# Fitting a minibinder to a TetR family regulator

A surface that mixes greasy side chains, charges and exposed backbone poses a chemical problem: a binder must cover the nonpolar patches while replacing the water it strips from polar groups. The target here, a TetR family transcriptional regulator from Alcaligenaceae, offered such a surface to an 83-residue minibinder. All structures and changes in binding were computed with a model that judges predicted interfaces, and none was measured.

Target sequence: MRKVLLTTAMQMMADGITPSLTELAEAAEVSRATAYRYFPTQSDLIAAVVDESLGPILSWESPSKDAAARIDELIKYAYPRLEQFEVQLRAAIQISLQQGAQERASKLKNEHPLVRGHRVELLKHAIAPLRESVSDRLFLKTTRALSMIYGTEVFLVLKDIWHLDIDEIIDIVRWTASAIMKHAVDESAAAKPSKKSPRKA

Starting binder sequence: SDPELQELIDLYKEYKDSIEASAKKGSATKAEVKKDAKLYKEIIRLLTKLLKKYYKSGDEDNLKAAEAVLDGFRAVNQFMMAF

Modelled complex:
């Protein structure tokens, strides 16, 4: 029964509908009491549907050994798929924001937290070759900077405020990622002790 | 035995192969993404239909097969990368 409810909700969200428990019960042809037995709240339903719809951690690879090229490829690969799943990903952001607000107000942790941060391991994997050119501290700073522009949150700005289409969004995100990668390499080169000591001047 | 279950399995295999190939090479064209999106919707529609059918009829063997497709489909979908 639970998987029947989940796949029904997944289908509704793939069609652009974020279901209420009442709407889910109607579409699955079950009572509201049955739907509530498996999903006590809409937040529980959406969290479960997002987990089932979007799956676990990415196995993305690139033949390139250049970190800047790798992150550029990842952005071009990922962003059209983010647009496909925009409804599901926006719902996940909403749930995450609600859970964070509840935890801050009550100081009680949510029993079924929506796990975030899959982008962290993906971004570390994408830019892994950069470790040969920068310190561990700078590598982590670079990953954190990229995480600000890699995700559905970019749609909240570039789509919702600026009304850009997906191609325009991809262009800006790629441009920004390129600048972040260049800055990381340049900062590392400037900070390194050199055999060509500047004191010889 | 159920032609619709075989259709679901075939759609899933096509989808899995497409996603894994794109992920392995690190790229996908707009046409490939559009095809994948269409397959995703077809698989979910058919999964929803068959899970309801087998649950209602008590067909435990086909229910387990459809549930296994759902579990594999989840493992293939890696779009959490943006979340």
């Amino acid at each position: 029964m639970r998987k029947v409810l989940l796949t029904t909700a997944m289908q509704m969200m793939a069609d652009g509908i974020t279901p209420s428990l009442t709407e889910l019960a109607e579409a699955a042809e079950v009572s509201r009491a049955t739907a509530y037995r498996y999903f006590p709240t809409q937040s529980d339903l959406i969290a479960a549907v997002v987990d089932e719809s979007l799956g676990p951690i990415l196995s993305w690879e690139s033949p390139s050994k250049d970190a800047a090229a790798r992150i550029d490829e990842l952005i071009k690969y990922a962003y059209p798929r983010l647009e496909q799943f925009e409804v599901q990903l926006r719902a996940a952001i909403q749930i995450s924001l609600q859970q964070g607000a509840q935890e801050r107000a009550s100081k009680l942790k949510n029993e079924h937290p929506l796990v975030r941060g899959h982008r962290v391991e993906l971004l570390k994997h994408a830019i892994a070759p950069l470790r040969e050119s920068v310190s561990d501290r700078l590598f982590l700073k670079t990953t954190r900077a990229l995480s600000m522009i890699y995700g559905t949150e970019v749609f909240l700005v570039l789509k919702d405020i600026w009304h850009l289409d997906i191609d325009e969004i991809i262009d800006i995100v790629r441009w920004t990622a390129s600048a972040i990668m260049k800055h990381a390499v340049d900062e590392s080169a400037a900070a390194k002790p050199s055999k060509k000591s500047p004191r010889k001047a | 035995s159920d032609p619709e279950l075989q259709e679901l399995i075939d759609l899933y295999k096509e989808y899995k192969d497409s996603i894994e190939a794109s992920a392995k090479k690190g790229s996908a064209t707009k046409a490939e993404v559009k095809k994948d999106a269409k397959l995703y919707k077809e698989i979910i529609r058919l999964l929803t239909k068959l899970l309801k059918k087998y649950y209602k009829s008590g067909d435990e063997d086909n229910l387990k097969a459809a549930e296994a497709v759902l579990d594999g489909f989840r493992a293939v979908n890696q779009f959490m990368m943006a979340f």

The binder's second and third helices lay against the target, and its C-terminal tail continued along the surface. Each design was made from, and compared with, the best so far, called the working design.

## Q78F

Q78F was predicted to be neutral, so the starting sequence remained the working design. Gln78, in the binder's tail, had hydrogen-bonded to target Ser59 and rested on Ile57 and Leu58. Phenylalanine instead met target Tyr77, Ala78, Arg81 and Leu82, and this new packing may have offset the lost bonds.

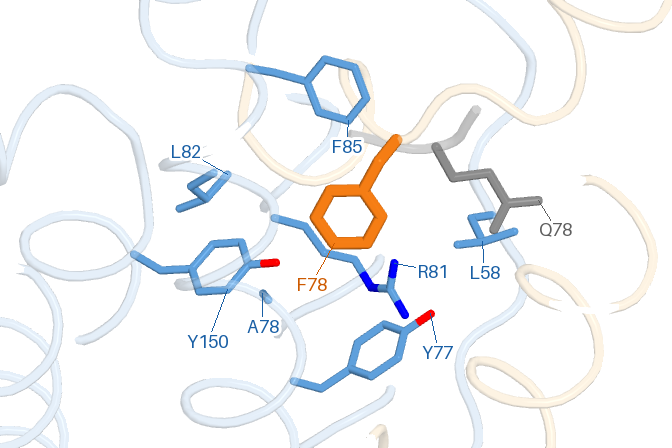
Q78F near target Leu58, Tyr77 and Arg81, with the old side chain gray, the new one orange and target residues blue. Dashes in these pictures mark polar contacts in a single prediction; the description keeps to bonds found in a majority of the models.

## D71Y/R74Q

D71Y/R74Q was predicted to impair binding. In the binder's third helix, Asp71 had formed a salt bridge with target Lys3, and Arg74 with target Asp51. Tyrosine found no lasting partner, while glutamine lay against target Glu52 and bonded to its backbone. Either lost charge pair could have mattered.

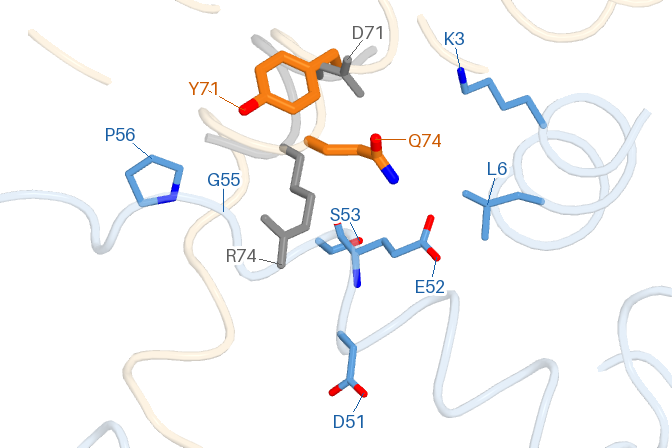
D71Y/R74Q with target Lys3, Asp51 and Glu52.

## R74Q

R74Q alone also gave a poorer predicted binder. Glutamine hydrogen-bonded to target Glu52 but gave up arginine's bonds to Asp51 and its contact with Pro56. A shorter, neutral amide was probably an inadequate substitute for a positive charge beside these acidic residues.

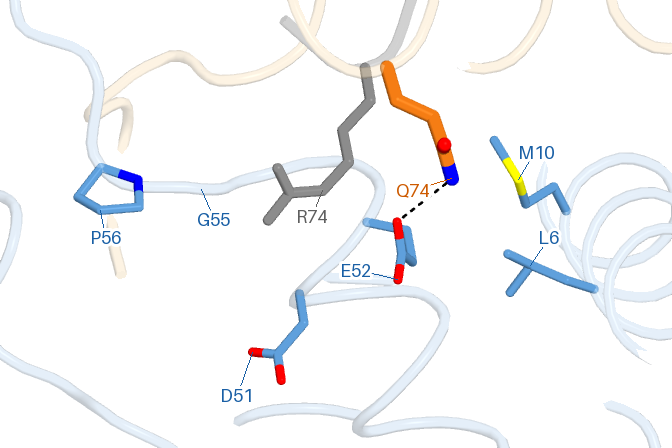
R74Q beside target Asp51, Glu52 and Pro56.

## A23P/F83Q

For A23P/F83Q, the predicted effect was strongly negative. Binder Ala23, in the first helix, had shared a backbone hydrogen bond with target Glu61, and the terminal Phe83 had nestled among target Ala92, Ile93, Leu114, Val115 and Arg116. The variant could not be placed reliably on the target. Proline lacks a backbone NH and glutamine is polar, so either swap might have been responsible.

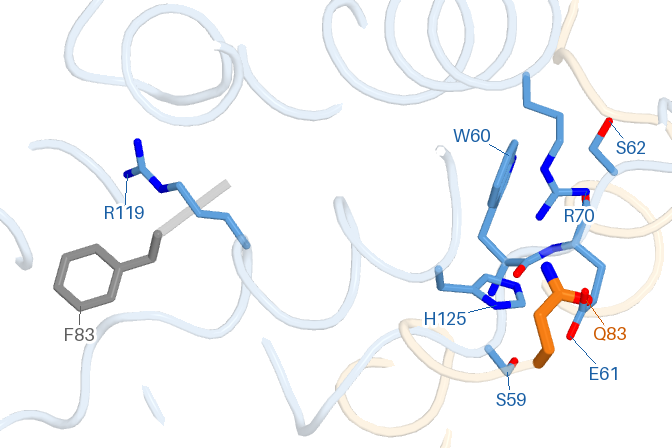
F83Q, with the variant overlaid on the earlier design's pose, and target residues including Ser59, Trp60, Glu61 and Arg119.

## Q78Y

Predicted affinity was lower with Q78Y. Tyrosine lay on target Leu58, Tyr77 and Arg81, losing glutamine's bonds to Ser59. Unlike phenylalanine, it did not reach target Ala78 or Leu82, so its packing perhaps repaid less of that loss.

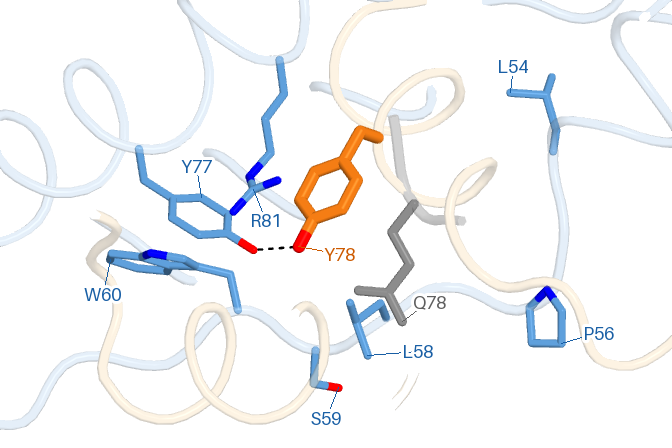
Q78Y among target Leu58, Ser59, Tyr77 and Arg81.

## I44V

I44V was predicted to be beneficial and became the working design. In the binder's second helix, valine covered target Met10 and Gln11 just as isoleucine had. Elsewhere, binder Phe73 reached target Met10 and Phe83 gained a backbone bond to target Gly117, while binder Asn77 lost one to target Gly55. Removing a methyl group may have let the binder settle differently, though the local contacts did not explain the gain.

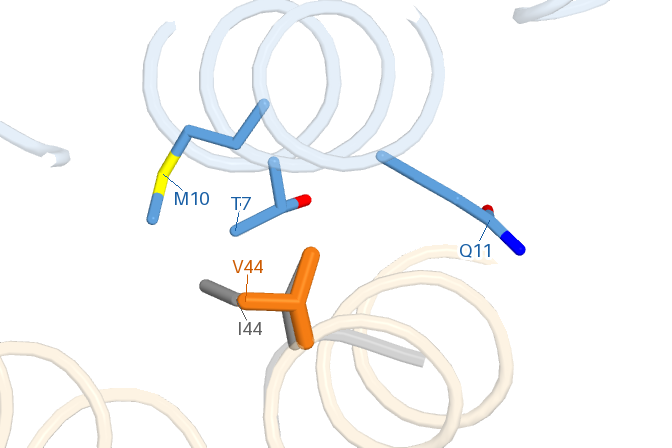
I44V facing target Thr7, Met10 and Gln11.

## F73Y/Q78S

F73Y/Q78S was predicted to be strongly deleterious. Tyrosine preserved Phe73's contact with target Met10. Serine touched only target Ile57, giving up Gln78's packing on Leu58 and its bonds to Leu54 and Ser59, and binder Phe79 also lost its backbone bond to Leu54. A loosened tail was a plausible cause, but neither swap was tested alone.

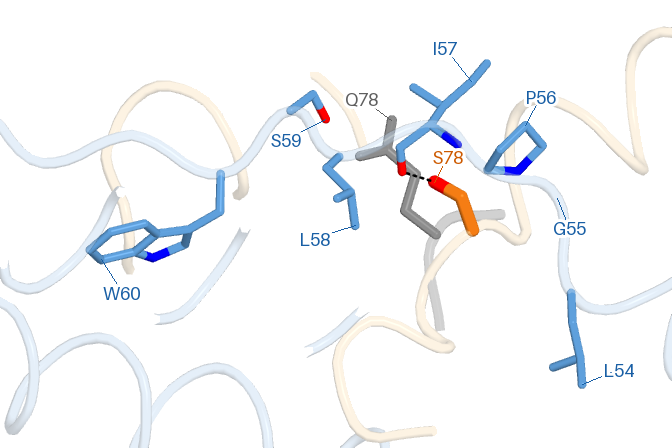
Q78S along target Leu54, Ile57, Leu58 and Ser59.

## L70I

L70I yielded a poorer predicted binder. Leucine, in the third helix, had touched target Lys3 and Thr7, whereas isoleucine kept only Lys3, and the tail lost backbone bonds to target Leu54 and Ser59. The two residues are isomers, so branching closer to the backbone probably fitted less well.

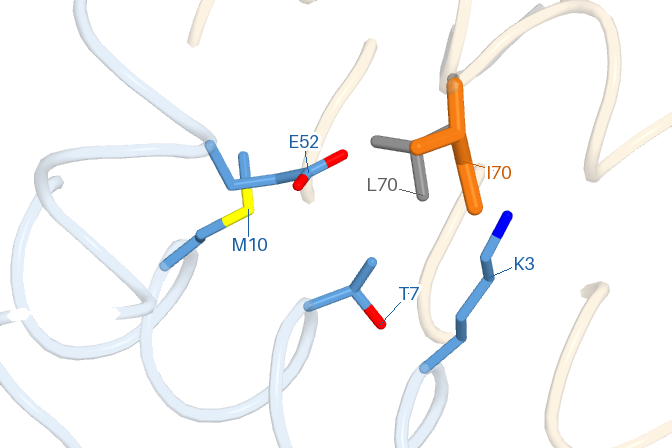
L70I near target Lys3, Thr7 and Met10.

## A23V/M81F

A23V/M81F was predicted to improve binding and became the working design, with I44V retained. Valine exchanged Ala23's backbone bond to target Glu61 for packing on Leu58. In the tail, phenylalanine kept Met81's contacts with target Leu58, Ala78 and Leu122 and added Leu82. Both swaps plausibly buried more nonpolar surface, but their contributions could not be separated.

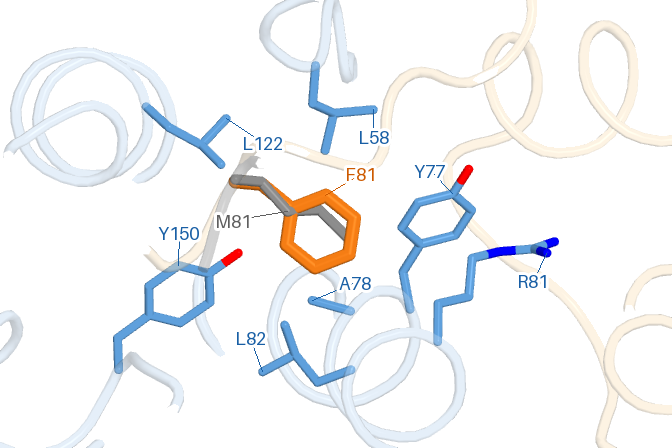
M81F among target Leu58, Ala78, Leu82 and Leu122.

## F83N

Predicted affinity fell sharply with F83N. Binder Phe83 had packed against target Ala92, Ile93 and Arg116 while its backbone bonded to Gly117 and His118. Asparagine kept those bonds and added another to target Arg119, but the packing vanished. Backbone bonding apparently could not replace the burial of a large hydrophobic side chain.

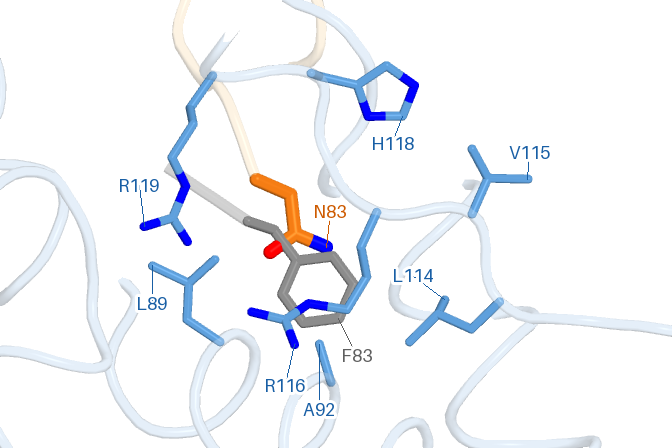
F83N near target Leu89, Ala92, Arg116 and His118.

## R74L/F83N

The predicted effect of R74L/F83N was negative. Leucine traded the salt bridge to target Asp51 for packing on Met10 and Ser53. Asparagine lost the ring's packing and only grazed target Leu89 and Gly117 through Arg119. The contacts did not explain why the pair fared less badly than F83N alone.

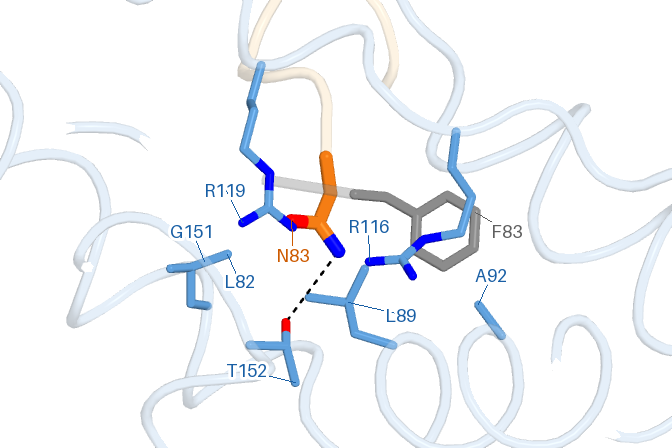
F83N in the R74L/F83N design, with target Leu89, Ala92 and Arg119.

## S27T/R74L

S27T/R74L was predicted to be deleterious. Ser27, in the loop after the binder's first helix, had brushed target Tyr77, and threonine rested on target Glu73 instead. Leucine touched target Met10, Glu52 and Ser53 but could not pair with Asp51. The result fitted a preference for arginine's charge, although S27T may have contributed.

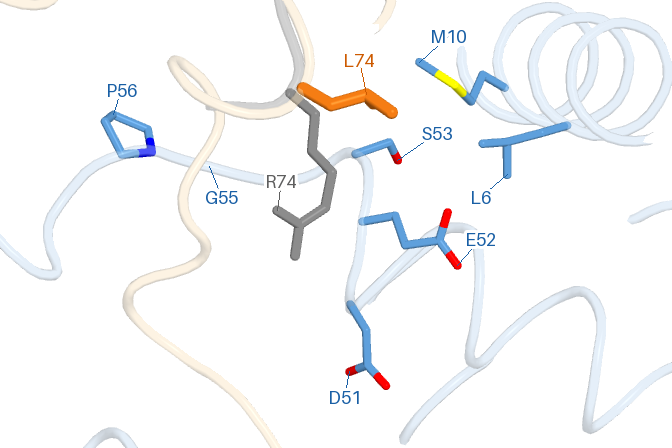
R74L beside target Met10, Asp51, Glu52 and Ser53.

## A75V

A75V lowered predicted affinity. At this third-helix position, alanine and valine both made only glancing contact with target Pro56, yet binder Ala82 lost its hold on target Gly151 and Thr152. The added bulk may have shifted the tail, but nothing local accounted for the result.

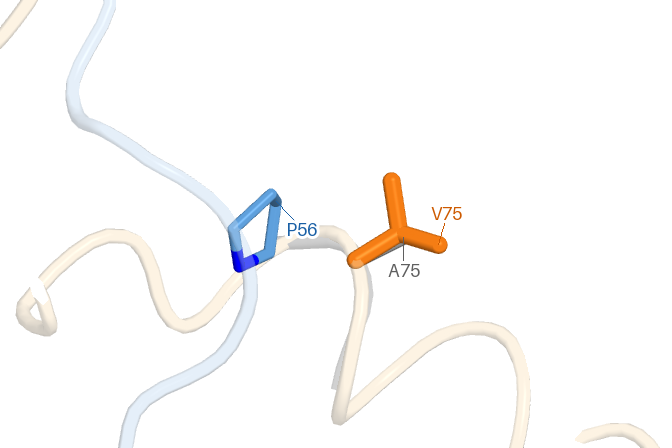
A75V next to target Pro56.

## S27T/F83N

S27T/F83N was a much poorer predicted binder. Threonine merely skimmed target Tyr77, as serine had, while asparagine kept none of Phe83's packing or backbone bonds. Since F83N alone had caused a similarly large predicted loss, the missing ring was the likelier cause.

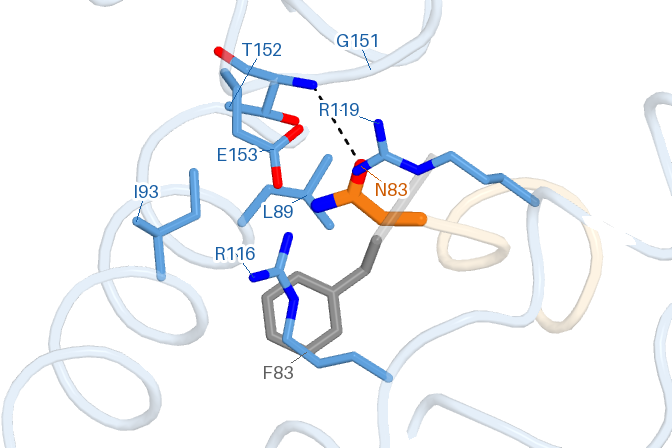
F83N in the S27T/F83N design, with target Leu89, Ile93 and Arg116.

## L47V/F81S

L47V/F81S was predicted to impair binding severely. Second-helix position 47 stayed in marginal contact with target Thr7. Serine at 81 bonded to the backbone of target Leu58 and still touched Leu122, but lost the ring's packing on Leu58, Ala78 and Leu82. Leaving that hydrophobic pocket underfilled was the more evident cost, though L47V could also have disturbed the binder's own packing.

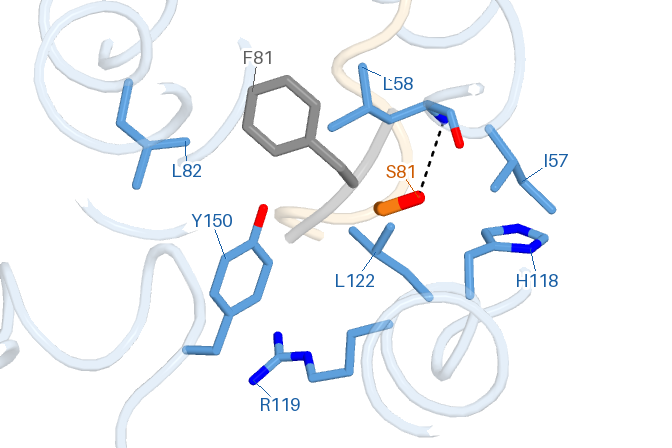
F81S with target Leu58, Leu82 and Leu122.

## T48N/F79Y

With T48N/F79Y, predicted affinity was far lower. In the second helix, asparagine hydrogen-bonded to target Val4, Thr7 and Thr8 but lost threonine's packing on Gln11. In the tail, Phe79 had lain against target Leu54, Arg81 and Phe85 with a backbone bond to Leu54, whereas tyrosine touched only Ser59. The hydroxyl may have been hard to bury, but the swaps were not tested separately.

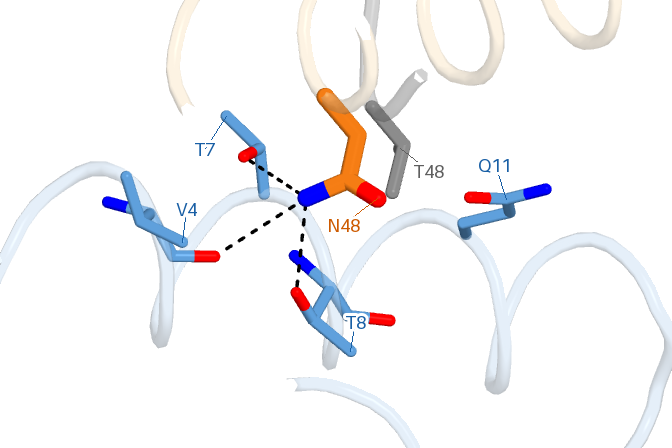
T48N facing target Val4, Thr7, Thr8 and Gln11.

## The resulting design

The best design carried A23V/I44V/M81F. Its modelled interface was confident, and its predicted binding was much better than that of the starting sequence.

Final binder sequence: SDPELQELIDLYKEYKDSIEASVKKGSATKAEVKKDAKLYKEIVRLLTKLLKKYYKSGDEDNLKAAEAVLDGFRAVNQFMFAF

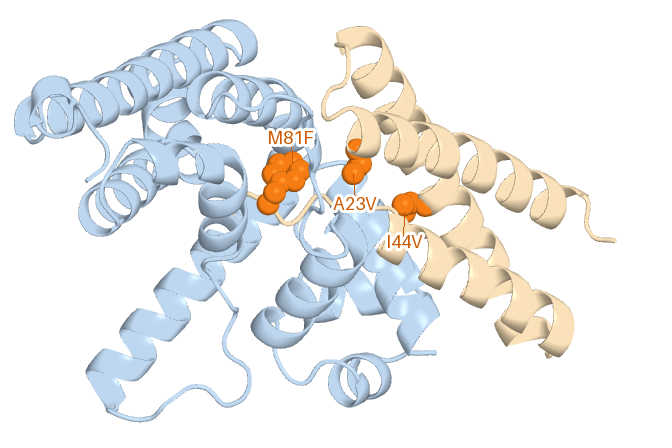
The whole final complex, with the target pale blue, the binder pale orange and side chains that differ from the start as orange spheres.

## What this target wanted

The predictions favored a hydrophobic tail supported by backbone hydrogen bonds. The clearest case was binder Phe83 against target Ala92 and Ile93. Paired swaps also pointed to Phe81 among target Leu58, Ala78, Leu82 and Leu122, and to Phe79 against target Leu54 and Phe85. Binder position 78 suited glutamine bonded to target Ser59, with phenylalanine a comparable alternative.

Along the helices, the predictions favored binder Arg74 opposite target Asp51, a compact valine at 44, leucine at 70 and alanine at 75. Binder Val23 on target Leu58 belonged to the best design, though it was never tested alone.

The predictions argued against polar replacements for the tail's phenylalanines, tyrosine at 78, a neutral residue at 74, and branching near the backbone at 70 or 75. New hydrogen bonds did not rescue designs that gave up the tail's hydrophobic packing.